# Fitting a nanobody to a DUF1934 protein

The starting design is a nanobody that lays its CDR3 loop along a strand of its target, a DUF1934 domain-containing protein from Clostridiaceae, with CDR1 and CDR2 gathered beside it. Every structure and every effect on binding here is a prediction model's judgment, not a measurement.

Target sequence: MSTLKAKKIIDTIDKGIELNPTTIEFKHTEKLIVDGAFEEVETIKALKVLIYLEDSSNKIVIDSKTQGTSYSTDKYKMIANKDADIEINPKEAIEFKCLEGHMKVTATYPIQIENTICGYMCDLERVD

Starting nanobody: EVQLLESGGGEVQPGGSLRLSCAASGFTFSSYYMSWYRQAPGKQREWVSTILYDGTPFYAESVKGRFTISRDNAKNTLYLQMSSLRAEDTAVYYCARNPGQTVYTRRDSRNVWGQGTLVTVKP

Predicted starting complex, target first:
């Protein structure tokens, strides 16, 4: 039962991403054993994610010029599937470029069903 | 058993072209990012190119515009089309299966490697 619920959520997330996917890339530093010695290794990861603007109350003015204005109350979100393996509390900032601008991940929330991670939801901040 | 078998290497004149292939078996090919690496004599292995599940490619700066990575998920085969070859492209080329959603890393212990195919660009 619980495995079936998790599978449905995983499939829903994957389908949602496929409707409007964005490929992002970012640096990730890992600590690995290389030739018997501990070493920090820079890794480049790439994820297919869904980026969207969650702003239900902060469209202050609706007219022909509301588009294209920098708007500090905008809340960009990102959804990634379970395979993204995004650190919940990373020691280094996750930053990337996309069509919406230069983004920084400010929070990562696992999407869980009964201890099964089904995906990730992230808060984004535009850093121009 | 996971296996990666490269082919298509050989000798070529400068400015020439070659197409490398990597036949994959023993795993679900379409579920992995795949890469090409190369190693010139006396040098460390270096990353060349990576391709995502859906065919999105990434390239090292030294090969951009000259090399094209592609994959055929139905045939479990990875390709590297190499054009405008130079003497410095002479190397053993390796097919690799990447860990996770990783484009590039020095984490040799987590990549699965083929045995390589030699490309020689004659001076």

Numbering runs sequentially along each chain, without an antibody scheme, and mutations are always in the binder.

In CDR3, Q101 makes a backbone-to-backbone hydrogen bond with target A46, and V103 and Y104 do the same with target I44. Farther along the loop, R106 and R110 form salt bridges with target E39 and E30. Binder Y33 in CDR1, and L52 and F58 in CDR2, cluster around target A46.

## CDR1 and the neighboring CDR3 loop

What does Y33F + Q101I do? Binder Y33 rests on target A46 and hydrogen-bonds to its backbone, while Q101 lies against target L47 and D83 besides pairing with A46. The variant ranks far lower than the start and cannot be placed reliably on the target. Losing the tyrosine hydroxyl is a plausible cause, though a branched isoleucine could also disturb the loop.

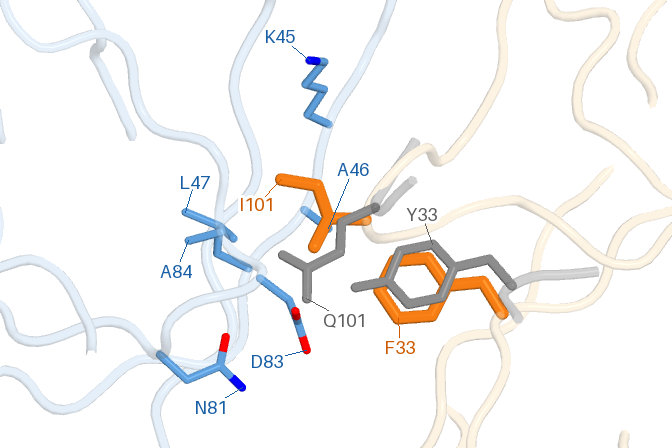
Q101I and Y33F near target A46, L47 and D83, with old side chains in gray, new ones in orange and target residues in blue. In every panel, a dashed line is a polar contact in that particular model; only those that persist from model to model count as bonds in the text.

How about Y33H + Y104F? Histidine offers a smaller polar ring where Y33 meets target A46, and phenylalanine removes the hydroxyl from Y104, which sits against target I44. Computed binding drops sharply, again without a dependable pose. Histidine may be too short to reach the target backbone, but the two mutations cannot be separated.

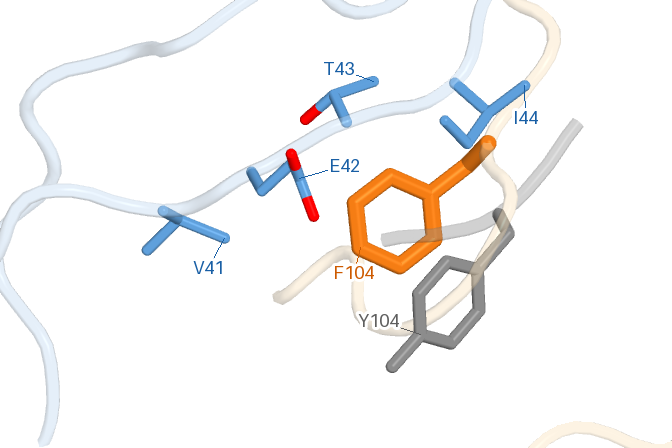
Y104F beside target V41 through I44, with the variant overlaid on the earlier design's pose.

What happens with T102Q + R107T? Binder T102 leans on target T43, and R107 on target V41. The pair is predicted to destabilize the complex, and the binding geometry becomes uncertain. A longer side chain at 102 may fit poorly, or a short, neutral one at 107 may lack arginine's reach.

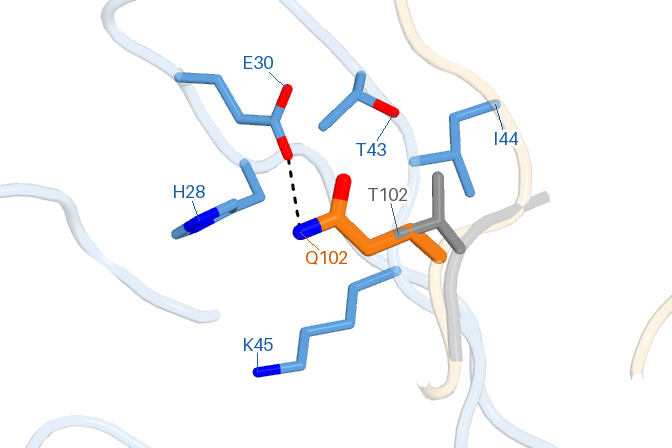
T102Q with target H28, E30 and T43 through K45.

And Y33W alone? This puts a larger ring in place of the tyrosine that bonds to target A46. The modelled interface deteriorates badly, leaving no trustworthy pose, so the start remains the working design. Aromatic character alone seems insufficient here: the site probably suits tyrosine's particular size and hydroxyl position.

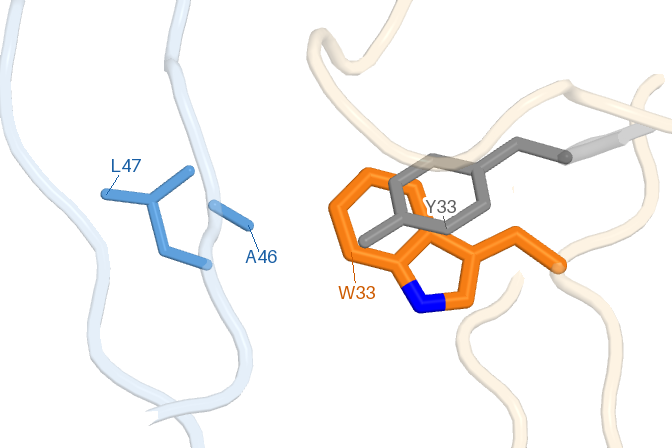
Y33W next to target A46 and L47.

## CDR2 and the charged side of CDR3

What comes of D54W + F58Y? In CDR2, D54 only grazes target K48, while F58 lies against target E25 and A46. This variant ranks higher and becomes the working design.

Binder W54 now spreads over target T23, L47 and K48 and hydrogen-bonds to T23, and Y58 gains a hydrogen bond to target E25. Elsewhere, binder Q101 picks up a bond to the backbone of target D83, while target T43 loses its contact with T102 and its hydrogen bond with T105. Either the broader ring or the added hydroxyl could account for the gain.

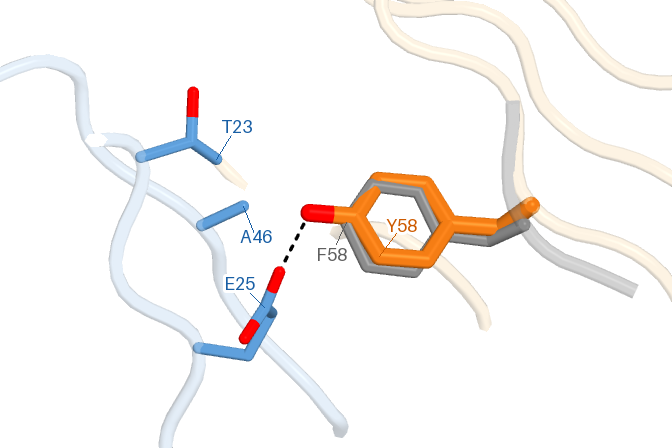
F58Y among target T23, E25 and A46.

Where does W54D + R107G lead? It takes the tryptophan off target T23, L47 and K48, and removes an arginine that now touches target V34 and V41 and forms a salt bridge with E39. Computed binding goes down steeply. Binder D54 holds no lasting contact, G107 just brushes target L32, and Q101 shifts a hydrogen bond from target D83 to N81. Lost packing and charge pairing may contribute, as may glycine's flexibility.

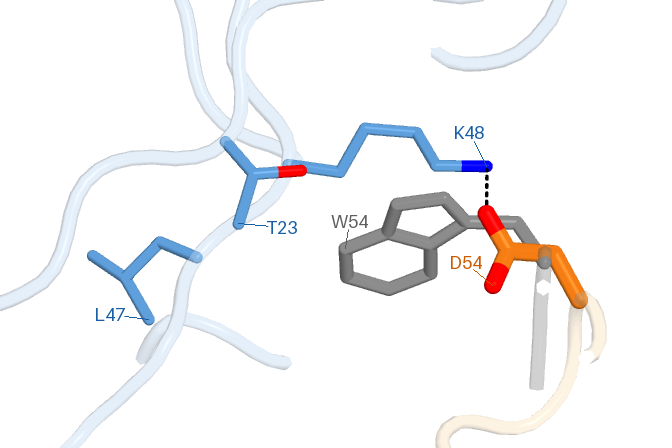
W54D facing target T23, L47 and K48.

How does Q101W + R110K fare? Binder Q101 contacts target L47 and bonds to the backbones of A46 and D83, while R110 pairs with target E30 and rests on L32. The variant is predicted to destabilize the complex strongly. W101 keeps the old contacts and adds packing against target D83 and A84, but K110 has no steady partner. Lysine may be a poor substitute for arginine's longer, forked tip, and tryptophan's bulk may carry a cost the contacts do not show.

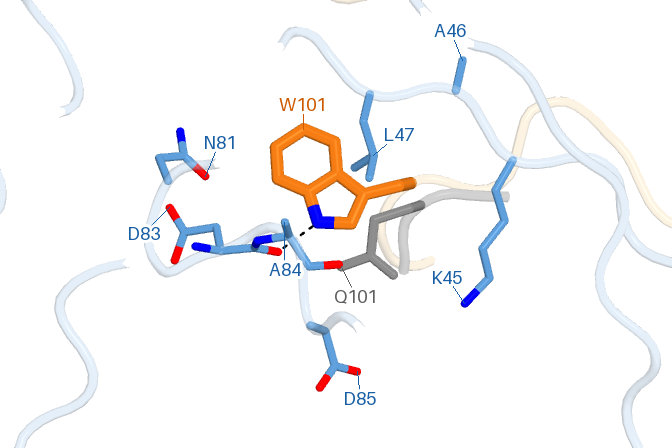
Q101W surrounded by target A46, L47, D83 and A84.

What about T105K, which puts a long, positive side chain where threonine sits on target T43? It ranks lower than the working design. K105 keeps that contact and forms a salt bridge with target E30, but binder V103 loses its packing against target K45, and Y104 against target I44. The new charge pair seems to come at the expense of the loop's fit along the strand.

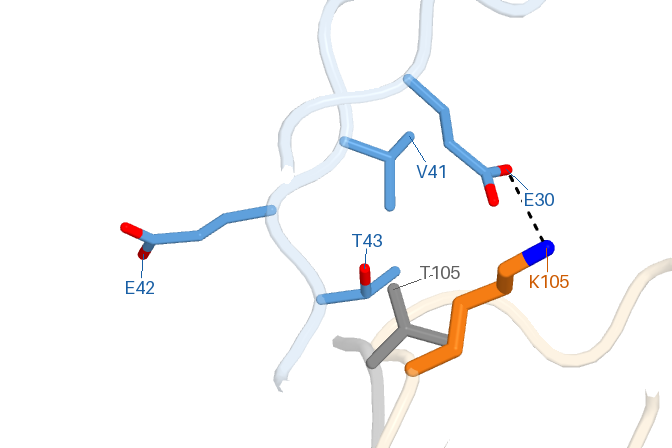
T105K with target E30 and V41 through T43.

What is the effect of L52K + Y58F? Binder L52 covers target A46, and Y58 hydrogen-bonds to target E25. The modelled interface deteriorates severely, and no reliable pose emerges. Phenylalanine cannot make that bond, but the starting design docked with it, so suspicion leans toward placing a charge against the nonpolar alanine.

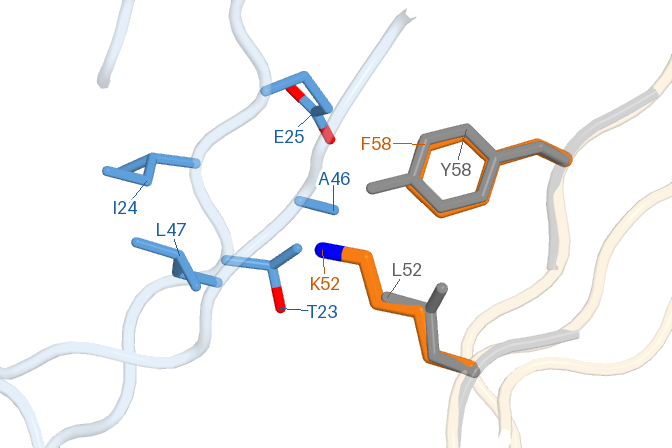
Y58F and L52K near target E25 and A46, with the variant superimposed on the earlier design's pose.

What if W54D is paired with T105S? The tryptophan again leaves target T23, L47 and K48, and the threonine against target T43 loses a methyl group. Computed binding is about unchanged, and the working design keeps W54 and T105.

D54 finds no regular partner, while S105 touches and hydrogen-bonds to target T43. Binder R110 gains a salt bridge with target D85, and Q101's bond to target D83 becomes backbone-to-backbone. These gains may compensate, or W54 may matter less than its contacts suggest. The comparison points toward R107G as an important part of the earlier W54D + R107G drop.

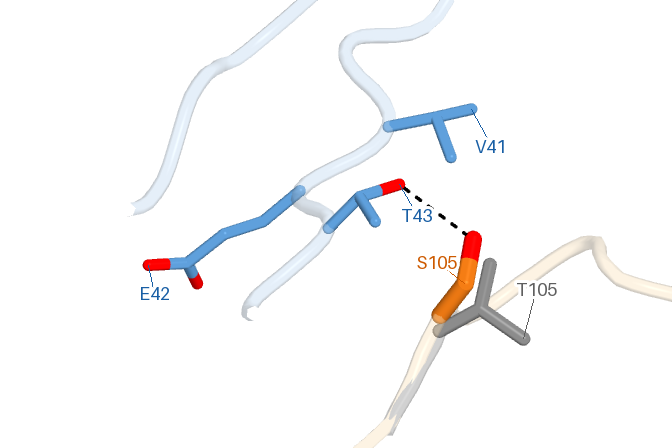
T105S beside target V41 through T43, with the old binder overlaid on the new pose.

## The paired strand and its surroundings

How does the loop respond to V103P + Y104H? Both original residues pair with the backbone of target I44, and V103 lies across target I44, K45 and A46. The variant ranks far lower, with its placement unresolved. Proline has no backbone NH and restricts the chain's shape, so it could well break the strand pairing, though histidine may share the blame.

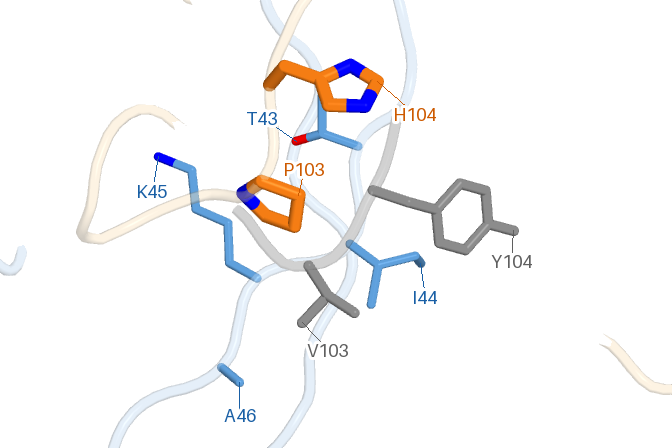
V103P and Y104H along target T43 through A46, with the variant set onto the earlier design's pose.

Does T56I make a difference? This CDR2 threonine makes only glancing contact with target T23. The modelled interface improves, and I56 joins W54 and Y58 in the working design. Isoleucine touches T23 just as lightly, so the contacts do not explain the gain.

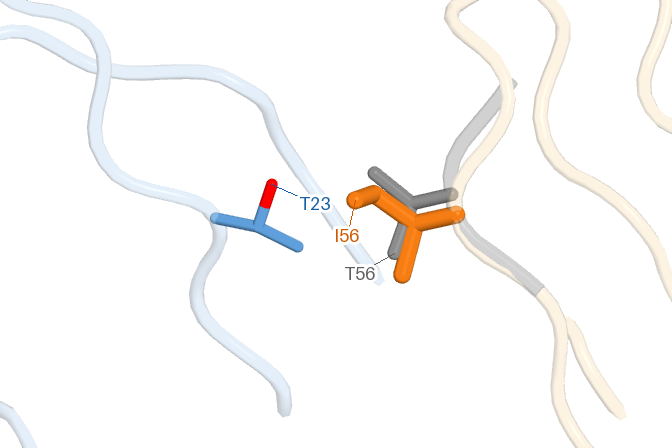
T56I next to target T23.

What does T105S do by itself? In the working design, binder T105 sits on target T43 and hydrogen-bonds to the backbone of target E42. The ranking holds about level, and threonine stays. Serine keeps the T43 contact without the E42 bond, suggesting that this bond matters little and that either small hydroxyl side chain fits.

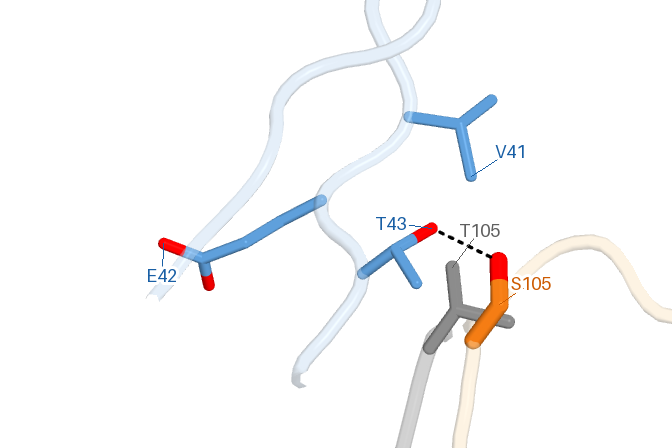
T105S alongside target V41, E42 and T43.

What follows from Y33K + R106H? Binder Y33 bonds to the backbone of target A46, whereas R106 now only skims target V41 and E42. Computed binding falls a long way, and there is no credible pose to inspect. R106H cannot be cleared, but the result fits the other replacements of Y33, none of which offers a hydroxyl on a rigid ring.

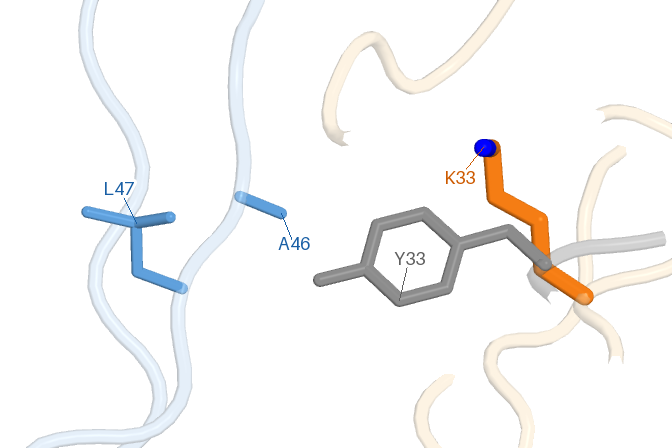
Y33K near target A46 and L47.

## The flanks of CDR3

What happens when R110G removes the side chain that pairs with target E30? The mutation is predicted to destabilize the complex. G110 makes no persistent contact, and binder T105 loses its bond to the backbone of target E42. This isolates a contribution from R110, probably its salt bridge, although glycine may also loosen the loop.

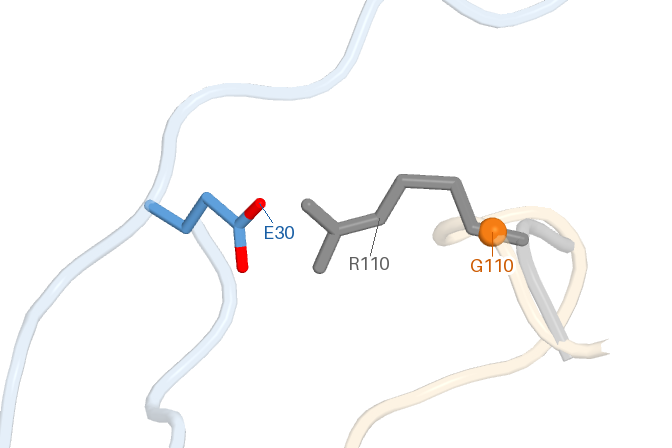
R110G opposite target E30.

How does W54D + R107G behave with I56 in place? Binder W54 still covers target T23, L47 and K48, and R107 lies against target E39 in a salt bridge. The variant ranks far below the working design, this time without a settled pose. Since W54D was tolerated beside T105S, losing R107 is the likelier cause, though it is never mutated alone.

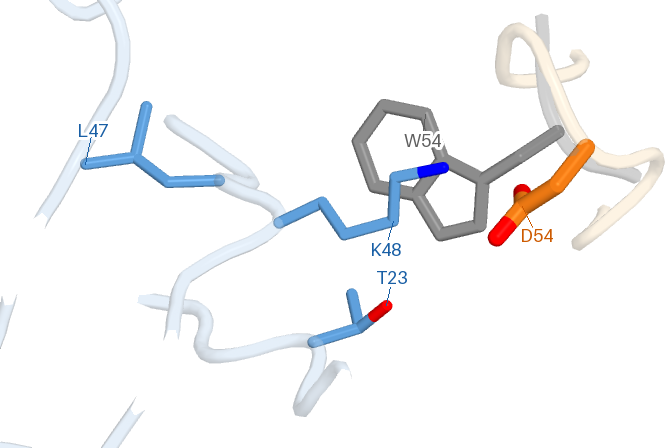
W54D with target T23, L47 and K48.

And G100P + Q101N? Binder G100 has no consistent target contact, while Q101 bonds to the backbones of target A46 and D83 and touches L47 and A84. Computed binding goes up, and both mutations are kept.

P100 also stays off the target. N101 retains the bonds to target A46 and D83 and the L47 contact, and adds a hydrogen bond to the backbone of target A84; binder T105 loses its bond to target E42. Proline may steady the loop, or the shorter amide may fit the target backbone better, but neither can take the credit alone.

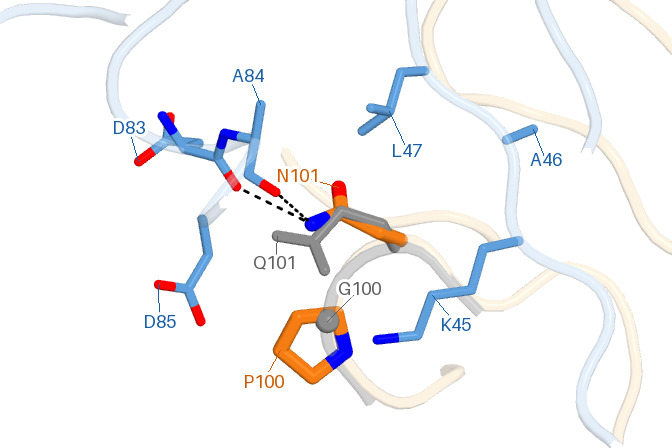
Q101N and G100P near target A46, L47, D83 and A84.

## The interface as a whole

The best design carries D54W + T56I + F58Y + G100P + Q101N. It ranks far higher than the start, and its interface is predicted with confidence.

Final nanobody: EVQLLESGGGEVQPGGSLRLSCAASGFTFSSYYMSWYRQAPGKQREWVSTILYWGIPYYAESVKGRFTISRDNAKNTLYLQMSSLRAEDTAVYYCARNPPNTVYTRRDSRNVWGQGTLVTVKP

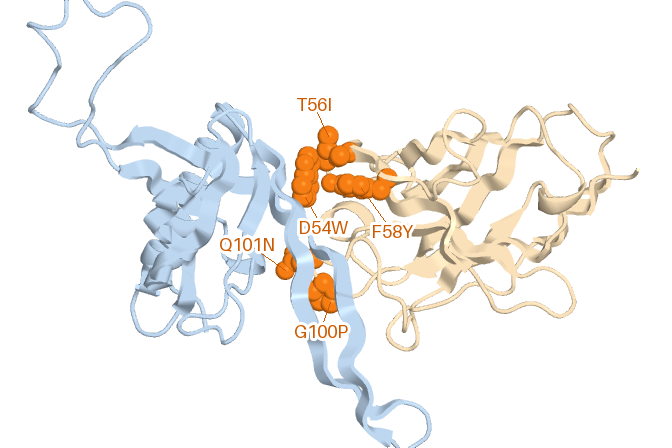
The whole final complex, with the target in pale blue, the binder in pale orange and side chains that differ from the start as orange spheres.

The predictions favor a binder whose CDR3 backbone pairs with target I44 and A46 through positions 101, 103 and 104. The best combination has proline at 100, a small amide at 101 reaching the backbone of target D83 and A84, valine at 103 and tyrosine at 104. Threonine or serine suits binder position 105, against target T43.

Around target A46, the predictions favor tyrosine at binder position 33 and a nonpolar leucine at 52. The preferred CDR2 also has a tyrosine at 58 bonding to target E25, isoleucine at 56 and tryptophan at 54, though the tryptophan appears replaceable in at least one setting. Arginines at binder positions 107 and 110 complement target E39 and E30.

The changes to avoid are replacing binder Y33, stripping R110 of its side chain and putting lysine at 105. Paired mutations also argue, less directly, against shortening R107, a charge at 52 or proline at 103. In these models, an extra contact is no guarantee of a gain, especially if it disturbs the fit along the target's strand.